# Antibody Fv design against a Katanobacteria IS200-like transposase domain protein

Target, a transposase IS200-like domain-containing protein: MPTKNKQKILVEGGVYHAFNRGYNKKKVFRSMEDFYTFRYLLRKYLEPGFKIKRKIFISGVEFVDFVTPSYLYEEVEVFAYCLMPNHFHLLIKQKTKKGMSKLMNRVLASYSRYFSQKYNIVGSAWQGTYKAVKIESEKQFTRVFAYIHENPAELGVDIDEYMFSSSKLYSKGVTWDDKWIKRVAL

Starting Fv: VH: QVQLQQPGAELVRPGASVKLSCKASGYTFTSYRMNWFKQRPDQGLEWIGRIAPLDGDTHYNQKFKDKAILTVDRSSSTAYMQLSSLTSEDSAVYYCTRMGGGSEYSPSLDYWGQGTSVTVSS VL: DVVMTQTPLSLPVSLGDQASISCRSSQTLVAGGVPVPLHWYLQKPGQSPKLLIYKNSNRFSGVPDRFSGSGSGTDFTLKISRVEAEDLGVYFCSQLYEYKYTFGGGTKLEIK

A model of the two together, with the target as the first chain:
Amino acid sequence: MPTKNKQKILVEGGVYHAFNRGYNKKKVFRSMEDFYTFRYLLRKYLEPGFKIKRKIFISGVEFVDFVTPSYLYEEVEVFAYCLMPNHFHLLIKQKTKKGMSKLMNRVLASYSRYFSQKYNIVGSAWQGTYKAVKIESEKQFTRVFAYIHENPAELGVDIDEYMFSSSKLYSKGVTWDDKWIKRVAL
Amino acid sequence: QVQLQQPGAELVRPGASVKLSCKASGYTFTSYRMNWFKQRPDQGLEWIGRIAPLDGDTHYNQKFKDKAILTVDRSSSTAYMQLSSLTSEDSAVYYCTRMGGGSEYSPSLDYWGQGTSVTVSS
Amino acid sequence: DVVMTQTPLSLPVSLGDQASISCRSSQTLVAGGVPVPLHWYLQKPGQSPKLLIYKNSNRFSGVPDRFSGSGSGTDFTLKISRVEAEDLGVYFCSQLYEYKYTFGGGTKLEIK
């Protein structure tokens, strides 16, 4: 439930359904690279041990360097996600009062710059600030968890085969390879 | 077993409205989306819209956005489609059908109602 | 808009024959890196449609193994290895893409 005042009621330990859509209902993920870029930005801040690979030059010779990001996995956890062509959904717990805001501000701003540069667009990729609805009960959590994973069915594909959601990770017999997502038992 | 129960026929006058029902049984109603289709002779199956019973979220074929309103009553496990401003072009068989197949979230349409034949005549 | 074209429109057969029905989508559909699958339905005379094949090739519960589906991209095929009287009716293909279901025009399987 977005508010007209754009202020979110954020508490330490709160769990939220966070989402946003593209500016003027337009697609924010237009190619596979766009989906991968957004997911890379989430992984950068949330995966323990993640390193930013960069090339440096010393006396004209190319070397690879690794930079530790200012990670957020001690401040915020993501339980579920879905990236749709024109919007995204996250199920988030913030362990600190500002954890979710920090993650969203960094990821959405970086993605908007990438998107605007790639497609030569003036302004933000996003329709205003992101929205967050606080999860108040276990029943609401279960409902939102299912809702987030069900979204790709509207695109005509099996939700467990969709590449840009956490649904496949929660499928029976699948190895938990995405360490940036905190597994929950339901 | 899974059943979608529809009334067999409705006779209505031009300009009137009708509310078609689809009573679900044999499964958890809120776990599966419900679609509605129109079938006229020689025109095949035409998608009208879909409703998610859990939260009432809807998607409509643009052609039907001013014709059809989809709702649910969760307590009775019943989906409804209201058709308004009826004309002879609305005379058809209308089906409700559950979105499912190999799983609750499969895009296939695994169970269908028997259909309601709507006849619009003066 | 996506158009589903079925061929043939009418398919007369003798009982025991093999039947083959083609469905062509006007374009290859992909969502989130995944090809959009195609589904097959049978509508027998006086009945509602019933799901036969989902996700290109998976038989729905209770569907005999003489039915098989195949294909990818824009071209999909339903085969019946030995037609029985209970197989007669109109066959439809369908895809869901970007919220909208599209059905083919149908293929009527009938006795010669």

The site centers on the target's helical Ala153, Glu154 and Leu155 and the loop that follows from Gly156. Binder residues are labeled VH or VL and numbered sequentially along each chain; unlabeled residues are the target's. All structures and outcomes are computed rather than measured, so any statement about binding is a prediction.

## 1. VH Y105R/P107T

In CDR-H3, VH Tyr105 has no stable target contact and VH Pro107 rests against Gly156. The calculation disfavors the pair. The threonine contacts Ala153 and Gly156, while the arginine finds no partner. Losing proline's rigidity may cost more than the added contact returns.

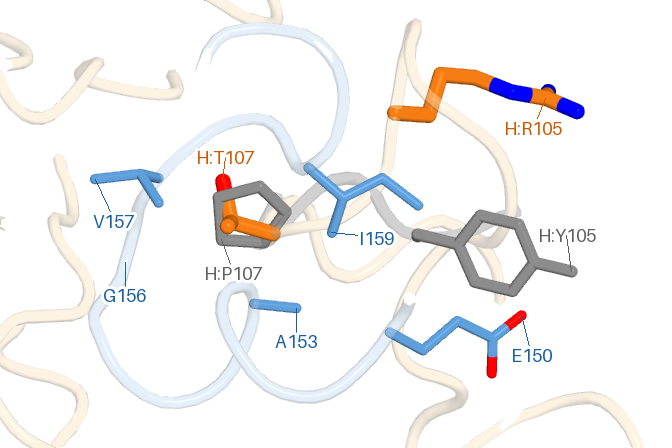
VH Y105R/P107T near Glu150, Ala153 and Gly156, with old side chains gray, new ones orange and target residues blue. Here and below, any dashes link polar atoms that lie close in one sampled model; the description keeps to bonds found in a majority of the models.

## 2. VH R50L/M99R and VL P35G

VH Arg50 forms a salt bridge with Glu154, VH Met99 grazes Ala153, and VL Pro35 grazes Val157. The modelled interface deteriorates sharply, and no reliable pose emerges. Removing the salt bridge or loosening CDR-L1 could be responsible.

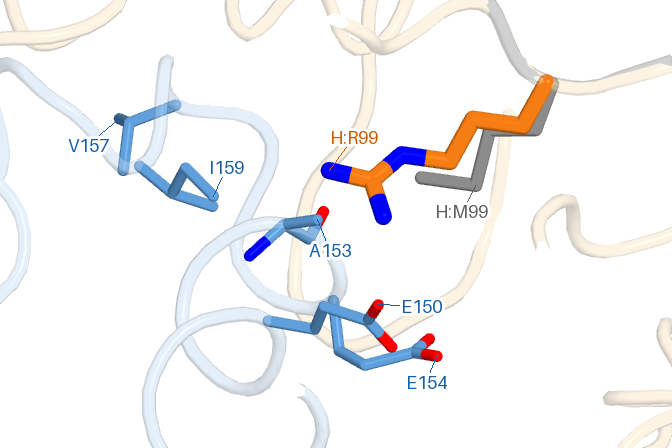
VH M99R, overlaid on the incumbent's pose, near Ala153 and Glu154.

## 3. VH Y105Q and VL V36G

VH Tyr105 lacks a steady partner, and VL Val36 lightly touches Leu155, Gly156 and Val157. This candidate is strongly disfavored. The glutamine makes no lasting contact and the glycine no longer reaches Leu155, although VH Gly102 gains a backbone hydrogen bond to Glu150. The valine may help shape CDR-L1.

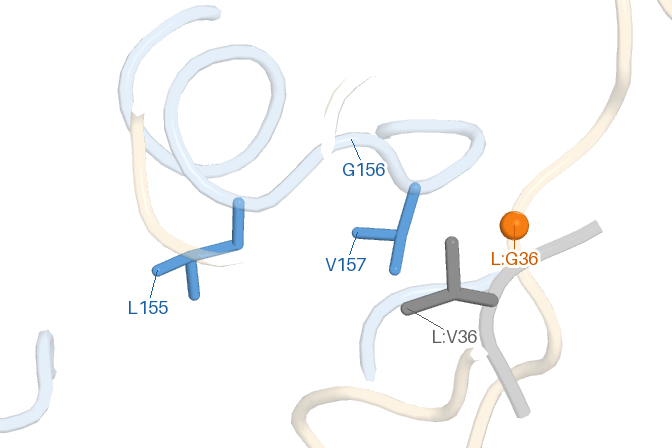
VL V36G beside Leu155, Gly156 and Val157.

## 4. VH P107L and VL L96E

VH Pro107 and VL Leu96 both lie against Gly156. Replacing them makes the modelled interface much worse, leaving the pose uncertain. Glycine exposes backbone at close range, where extra bulk or a buried charge is plausibly hard to accommodate.

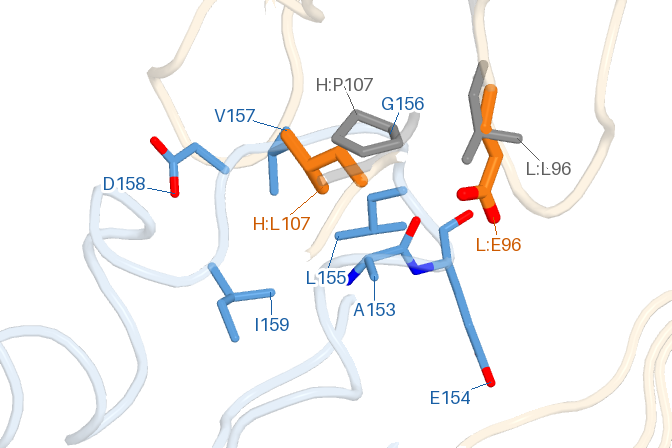
VH P107L and VL L96E around Glu154, Gly156 and Asp158.

## 5. VL G32Y/K55N

VL Gly32 skims Tyr162, Met163 and Phe164, and VL Lys55 forms a salt bridge with Asp158. The calculation is essentially indifferent, so the incumbent stays. The tyrosine settles against Phe35, Pro85, Leu155 and Tyr162, while the asparagine only brushes Asp158. New hydrophobic contact may offset the lost charge pair.

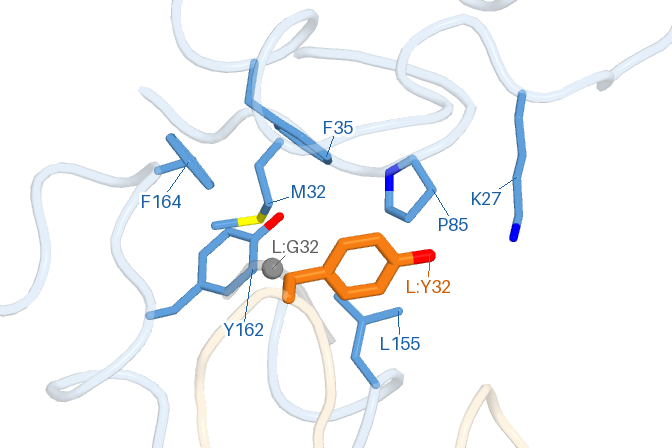
VL G32Y among Phe35, Pro85, Leu155 and Tyr162.

## 6. VH M99R and VL P37F

VH Met99 sits at the edge of Ala153, and VL Pro37 makes faint contact with Gly156 and Val157. The modelled interface improves, and this candidate becomes the incumbent.

The arginine lies against Ala153 and forms a salt bridge with Glu154. The phenylalanine contacts Val157 and Asp158, and its backbone hydrogen-bonds to that of Gly156, plausibly through the amide hydrogen that proline lacks. Further backbone bonds join VL Gly32 to Met163 and VL Glu98 to Glu154. Either substitution could drive the gain; candidate 2 also carried M99R, so its companions are the likelier problem there.

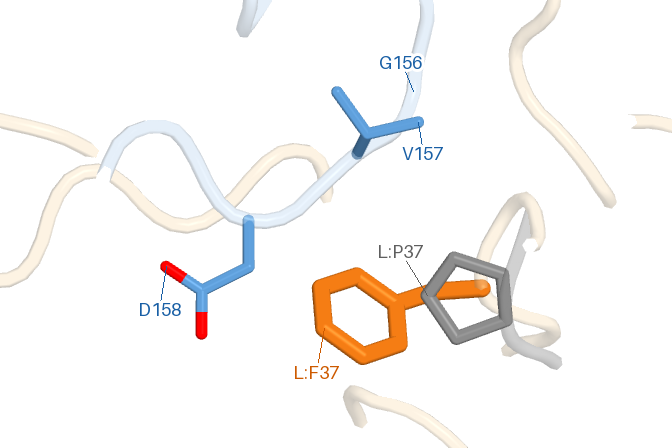
VL P37F alongside Gly156, Val157 and Asp158.

## 7. VH Y105P and VL G33D/Y97S

VH Tyr105 still has no steady contact. VL Gly33 brushes Met32 and Met163, and VL Tyr97 brushes Glu154 and Leu155. The calculation strongly disfavors the set. The new side chains add no firm contact, while CDR-L1 loses its bond to Met163 and contacts with Val157 and Glu161, suggesting that the loop shifts.

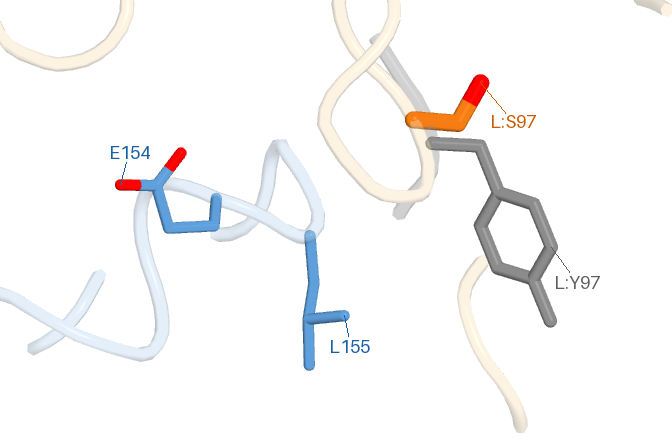
VL Y97S near Glu154 and Leu155.

## 8. VH D55I and VL A31Y

VH Asp55 grazes Met1 and Pro2, while VL Ala31 sits against Leu155. Here the modelled interface deteriorates. The isoleucine reaches Tyr147 and the tyrosine spans Pro85, Leu155 and Tyr162, but the Met163 backbone bond and VL Glu98's contact with Leu155 disappear. The larger ring may displace its neighbors.

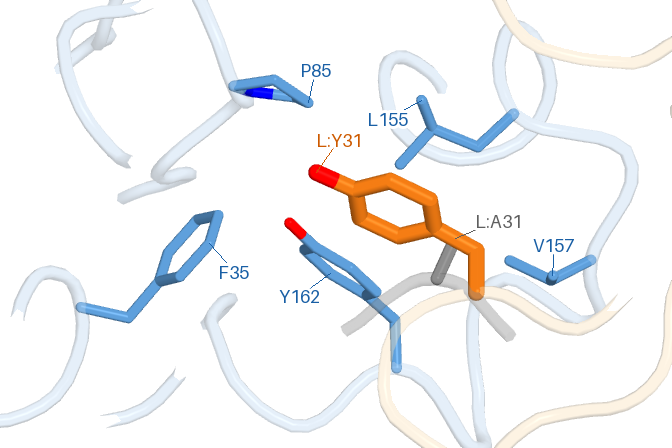
VL A31Y beside Pro85, Leu155 and Tyr162.

## 9. VL A31V/F37H/E98N

VL Ala31 contacts Leu155, and VL Phe37 lines Gly156 through Asp158. VL Glu98 pairs with Lys27, bonds to the Glu154 backbone and touches Leu155. The candidate is heavily disfavored. The valine retains Leu155, and the histidine keeps the Gly156 bond but trades Val157 contact for a hydrogen bond to Glu161. The asparagine surrenders all of the glutamate's firm interactions, a likely contributor.

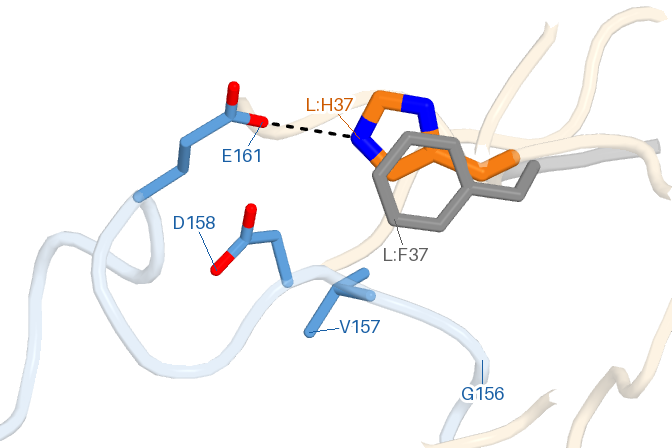
VL F37H with Gly156, Val157, Asp158 and Glu161.

## 10. VH R99L/Y105R and VL V36T

VH Arg99 contacts Ala153 and pairs with Glu154, VH Tyr105 is unengaged, and VL Val36 now rests on Gly156. A large deterioration follows in the modelled interface. The leucine touches Ala153 and Glu154 but cannot form the salt bridge, the new arginine meets Ile159, and the threonine retains Gly156. The lost charge pair probably matters, as may the loss of the VL Gly32 and VL Glu98 backbone bonds.

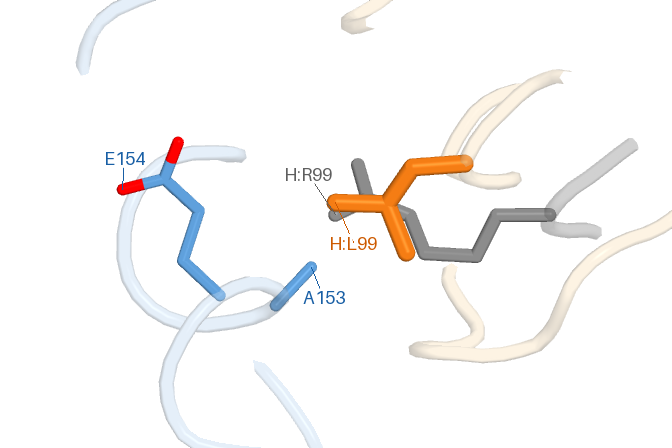
VH R99L next to Ala153 and Glu154.

## 11. VL V36I/L96N

Both VL Val36 and VL Leu96 contact Gly156, and the leucine also meets Glu154. The calculation strongly disfavors this pair and yields no dependable pose. As in candidate 4, a polar residue replaces VL Leu96, suggesting a need for nonpolar contact, though neither candidate isolates it.

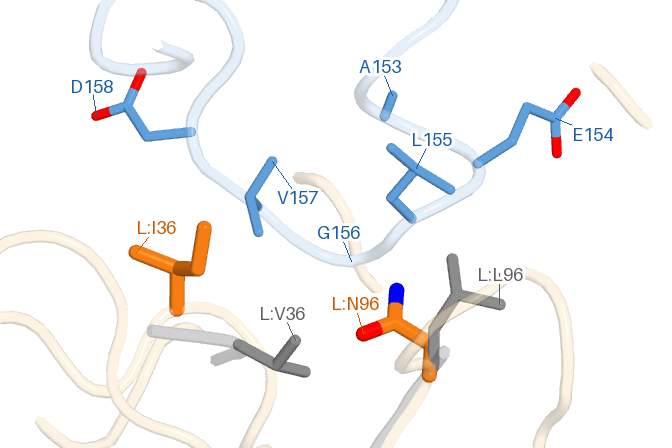
VL V36I/L96N, overlaid on the incumbent's pose, around Glu154 and Gly156.

## 12. VL A31Q/G33E

VL Ala31 lies against Leu155, with VL Gly33 just reaching Met32 and Met163. The modelled interface deteriorates markedly. The glutamine keeps Leu155, the glutamate finds no stable partner, and the Met163 backbone bond is lost. Crowding at VL 31, or added negative charge near an acidic target loop, could explain this.

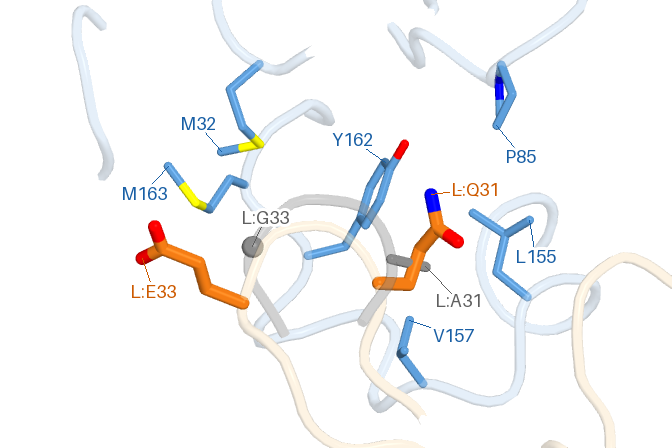
VL A31Q/G33E near Met32, Leu155 and Met163.

## 13. VH Y105A and VL G33D/E98D

VH Tyr105 has no firm contact, VL Gly33 skims Met32 and Met163, and VL Glu98 engages Lys27, Glu154 and Leu155. The set is strongly disfavored, with no trustworthy pose. Aspartate at VL 98 keeps the charge but may be too short to reach Lys27, and an acid at VL 33 is again suspect.

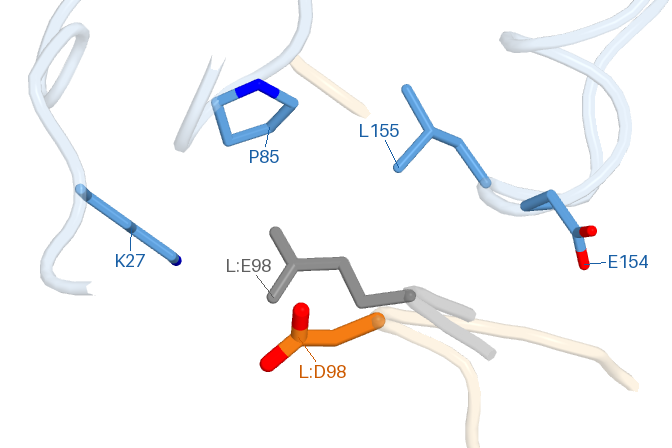
VL E98D, overlaid on the incumbent's pose, near Lys27, Glu154 and Leu155.

## 14. VH R33P/Y105R and VL L38F

VH Arg33 forms a salt bridge with Glu154, whereas VH Tyr105 and VL Leu38 have no steady target contact. The calculation favors this candidate, which takes over as the incumbent.

The proline only grazes Glu154, the phenylalanine stays unengaged, and VH Arg105 lies against Glu150 without a salt bridge. With VH Arg50 and VH Arg99 already paired to Glu154, VH Arg33 may be redundant. The contacts do not fully explain the gain, and Y105R also appears in disfavored candidates 1 and 10.

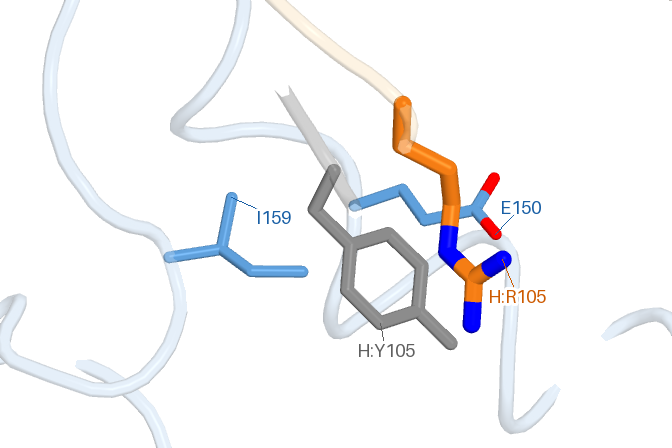
VH Y105R near Glu150 and Ile159.

## 15. VH A52R/D55F/R99H

VH Ala52 and VH Asp55 now have no stable contacts, while VH Arg99 lies against Glu154 and pairs with it. The modelled interface deteriorates substantially. The new arginine forms its own salt bridge with Glu154 and hydrogen-bonds to Tyr147 and Asn151, and the phenylalanine meets Tyr147. However, the histidine contacts only Ala153, and VL Glu98 loses its hold on Glu154 and Leu155. The position of the positive charge seems to matter.

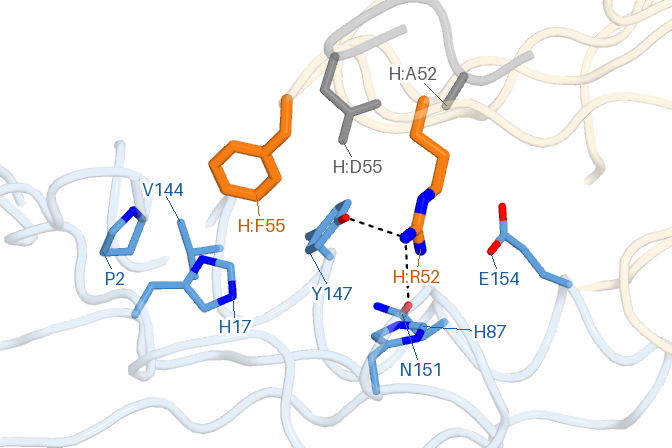
VH A52R/D55F near Tyr147, Asn151 and Glu154.

## 16. VL G32W/G33T

VL Gly32 bonds to the Met163 backbone, which VL Gly33 brushes. The modelled interface is about as good as before, and the incumbent stands. The tryptophan spreads across Arg30 through Met32, Phe35, Pro85 and Tyr162, and the threonine meets Met32. These gains may merely balance the loss of the Met163 bond and of VL Ala31's contact with Leu155.

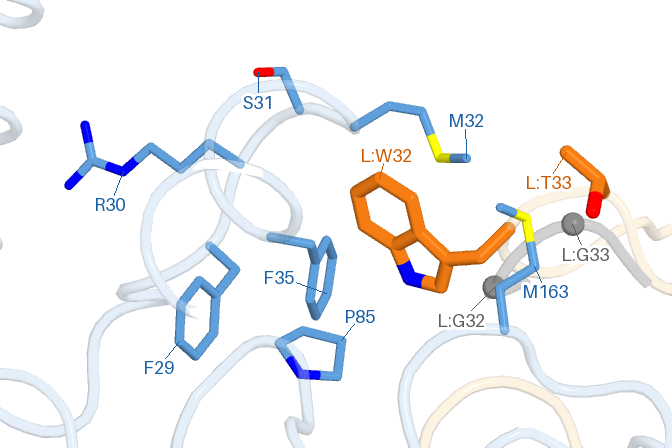
VL G32W/G33T near Arg30, Met32, Phe35 and Pro85.

## The resulting design

Candidate 14 is the best overall, carrying VH R33P/M99R/Y105R and VL P37F/L38F. The calculation strongly favors it over the start and predicts its interface with confidence.

Final Fv: VH: QVQLQQPGAELVRPGASVKLSCKASGYTFTSYPMNWFKQRPDQGLEWIGRIAPLDGDTHYNQKFKDKAILTVDRSSSTAYMQLSSLTSEDSAVYYCTRRGGGSERSPSLDYWGQGTSVTVSS VL: DVVMTQTPLSLPVSLGDQASISCRSSQTLVAGGVPVFFHWYLQKPGQSPKLLIYKNSNRFSGVPDRFSGSGSGTDFTLKISRVEAEDLGVYFCSQLYEYKYTFGGGTKLEIK

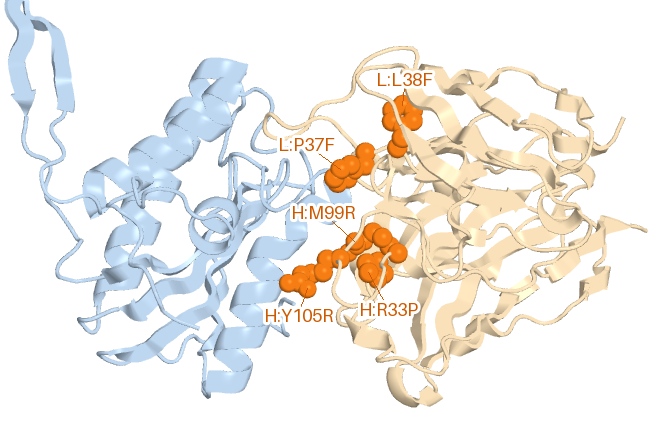
The final complex, with the target pale blue, the binder pale orange and side chains that differ from the start as orange spheres.

## What the target wants

The predictions favor an interface centered on Glu154, with arginines at VH 50 and VH 99 meeting its charge and VL Glu98 and VL Tyr99 bonding to its backbone. Around it, VL Glu98 pairs with Lys27, VH Asp57 pairs with Arg21, and VH Arg105 touches Glu150.

Along the adjoining loop they favor close nonpolar contact: small VL Ala31 at Leu155, VL Val34 and VL Phe37 at Val157, and VH Pro107, VL Val36 and VL Leu96 around Gly156. VL 37 also supplies a backbone bond to Gly156.

The predictions argue against replacing VH Arg50, VH Arg99 or VL Glu98, enlarging VL 31, placing acids at VL 33, or making VL 96 polar. Aromatics at VL 32 appear tolerated but bring no net gain. Every candidate combines substitutions, so these preferences remain inferences.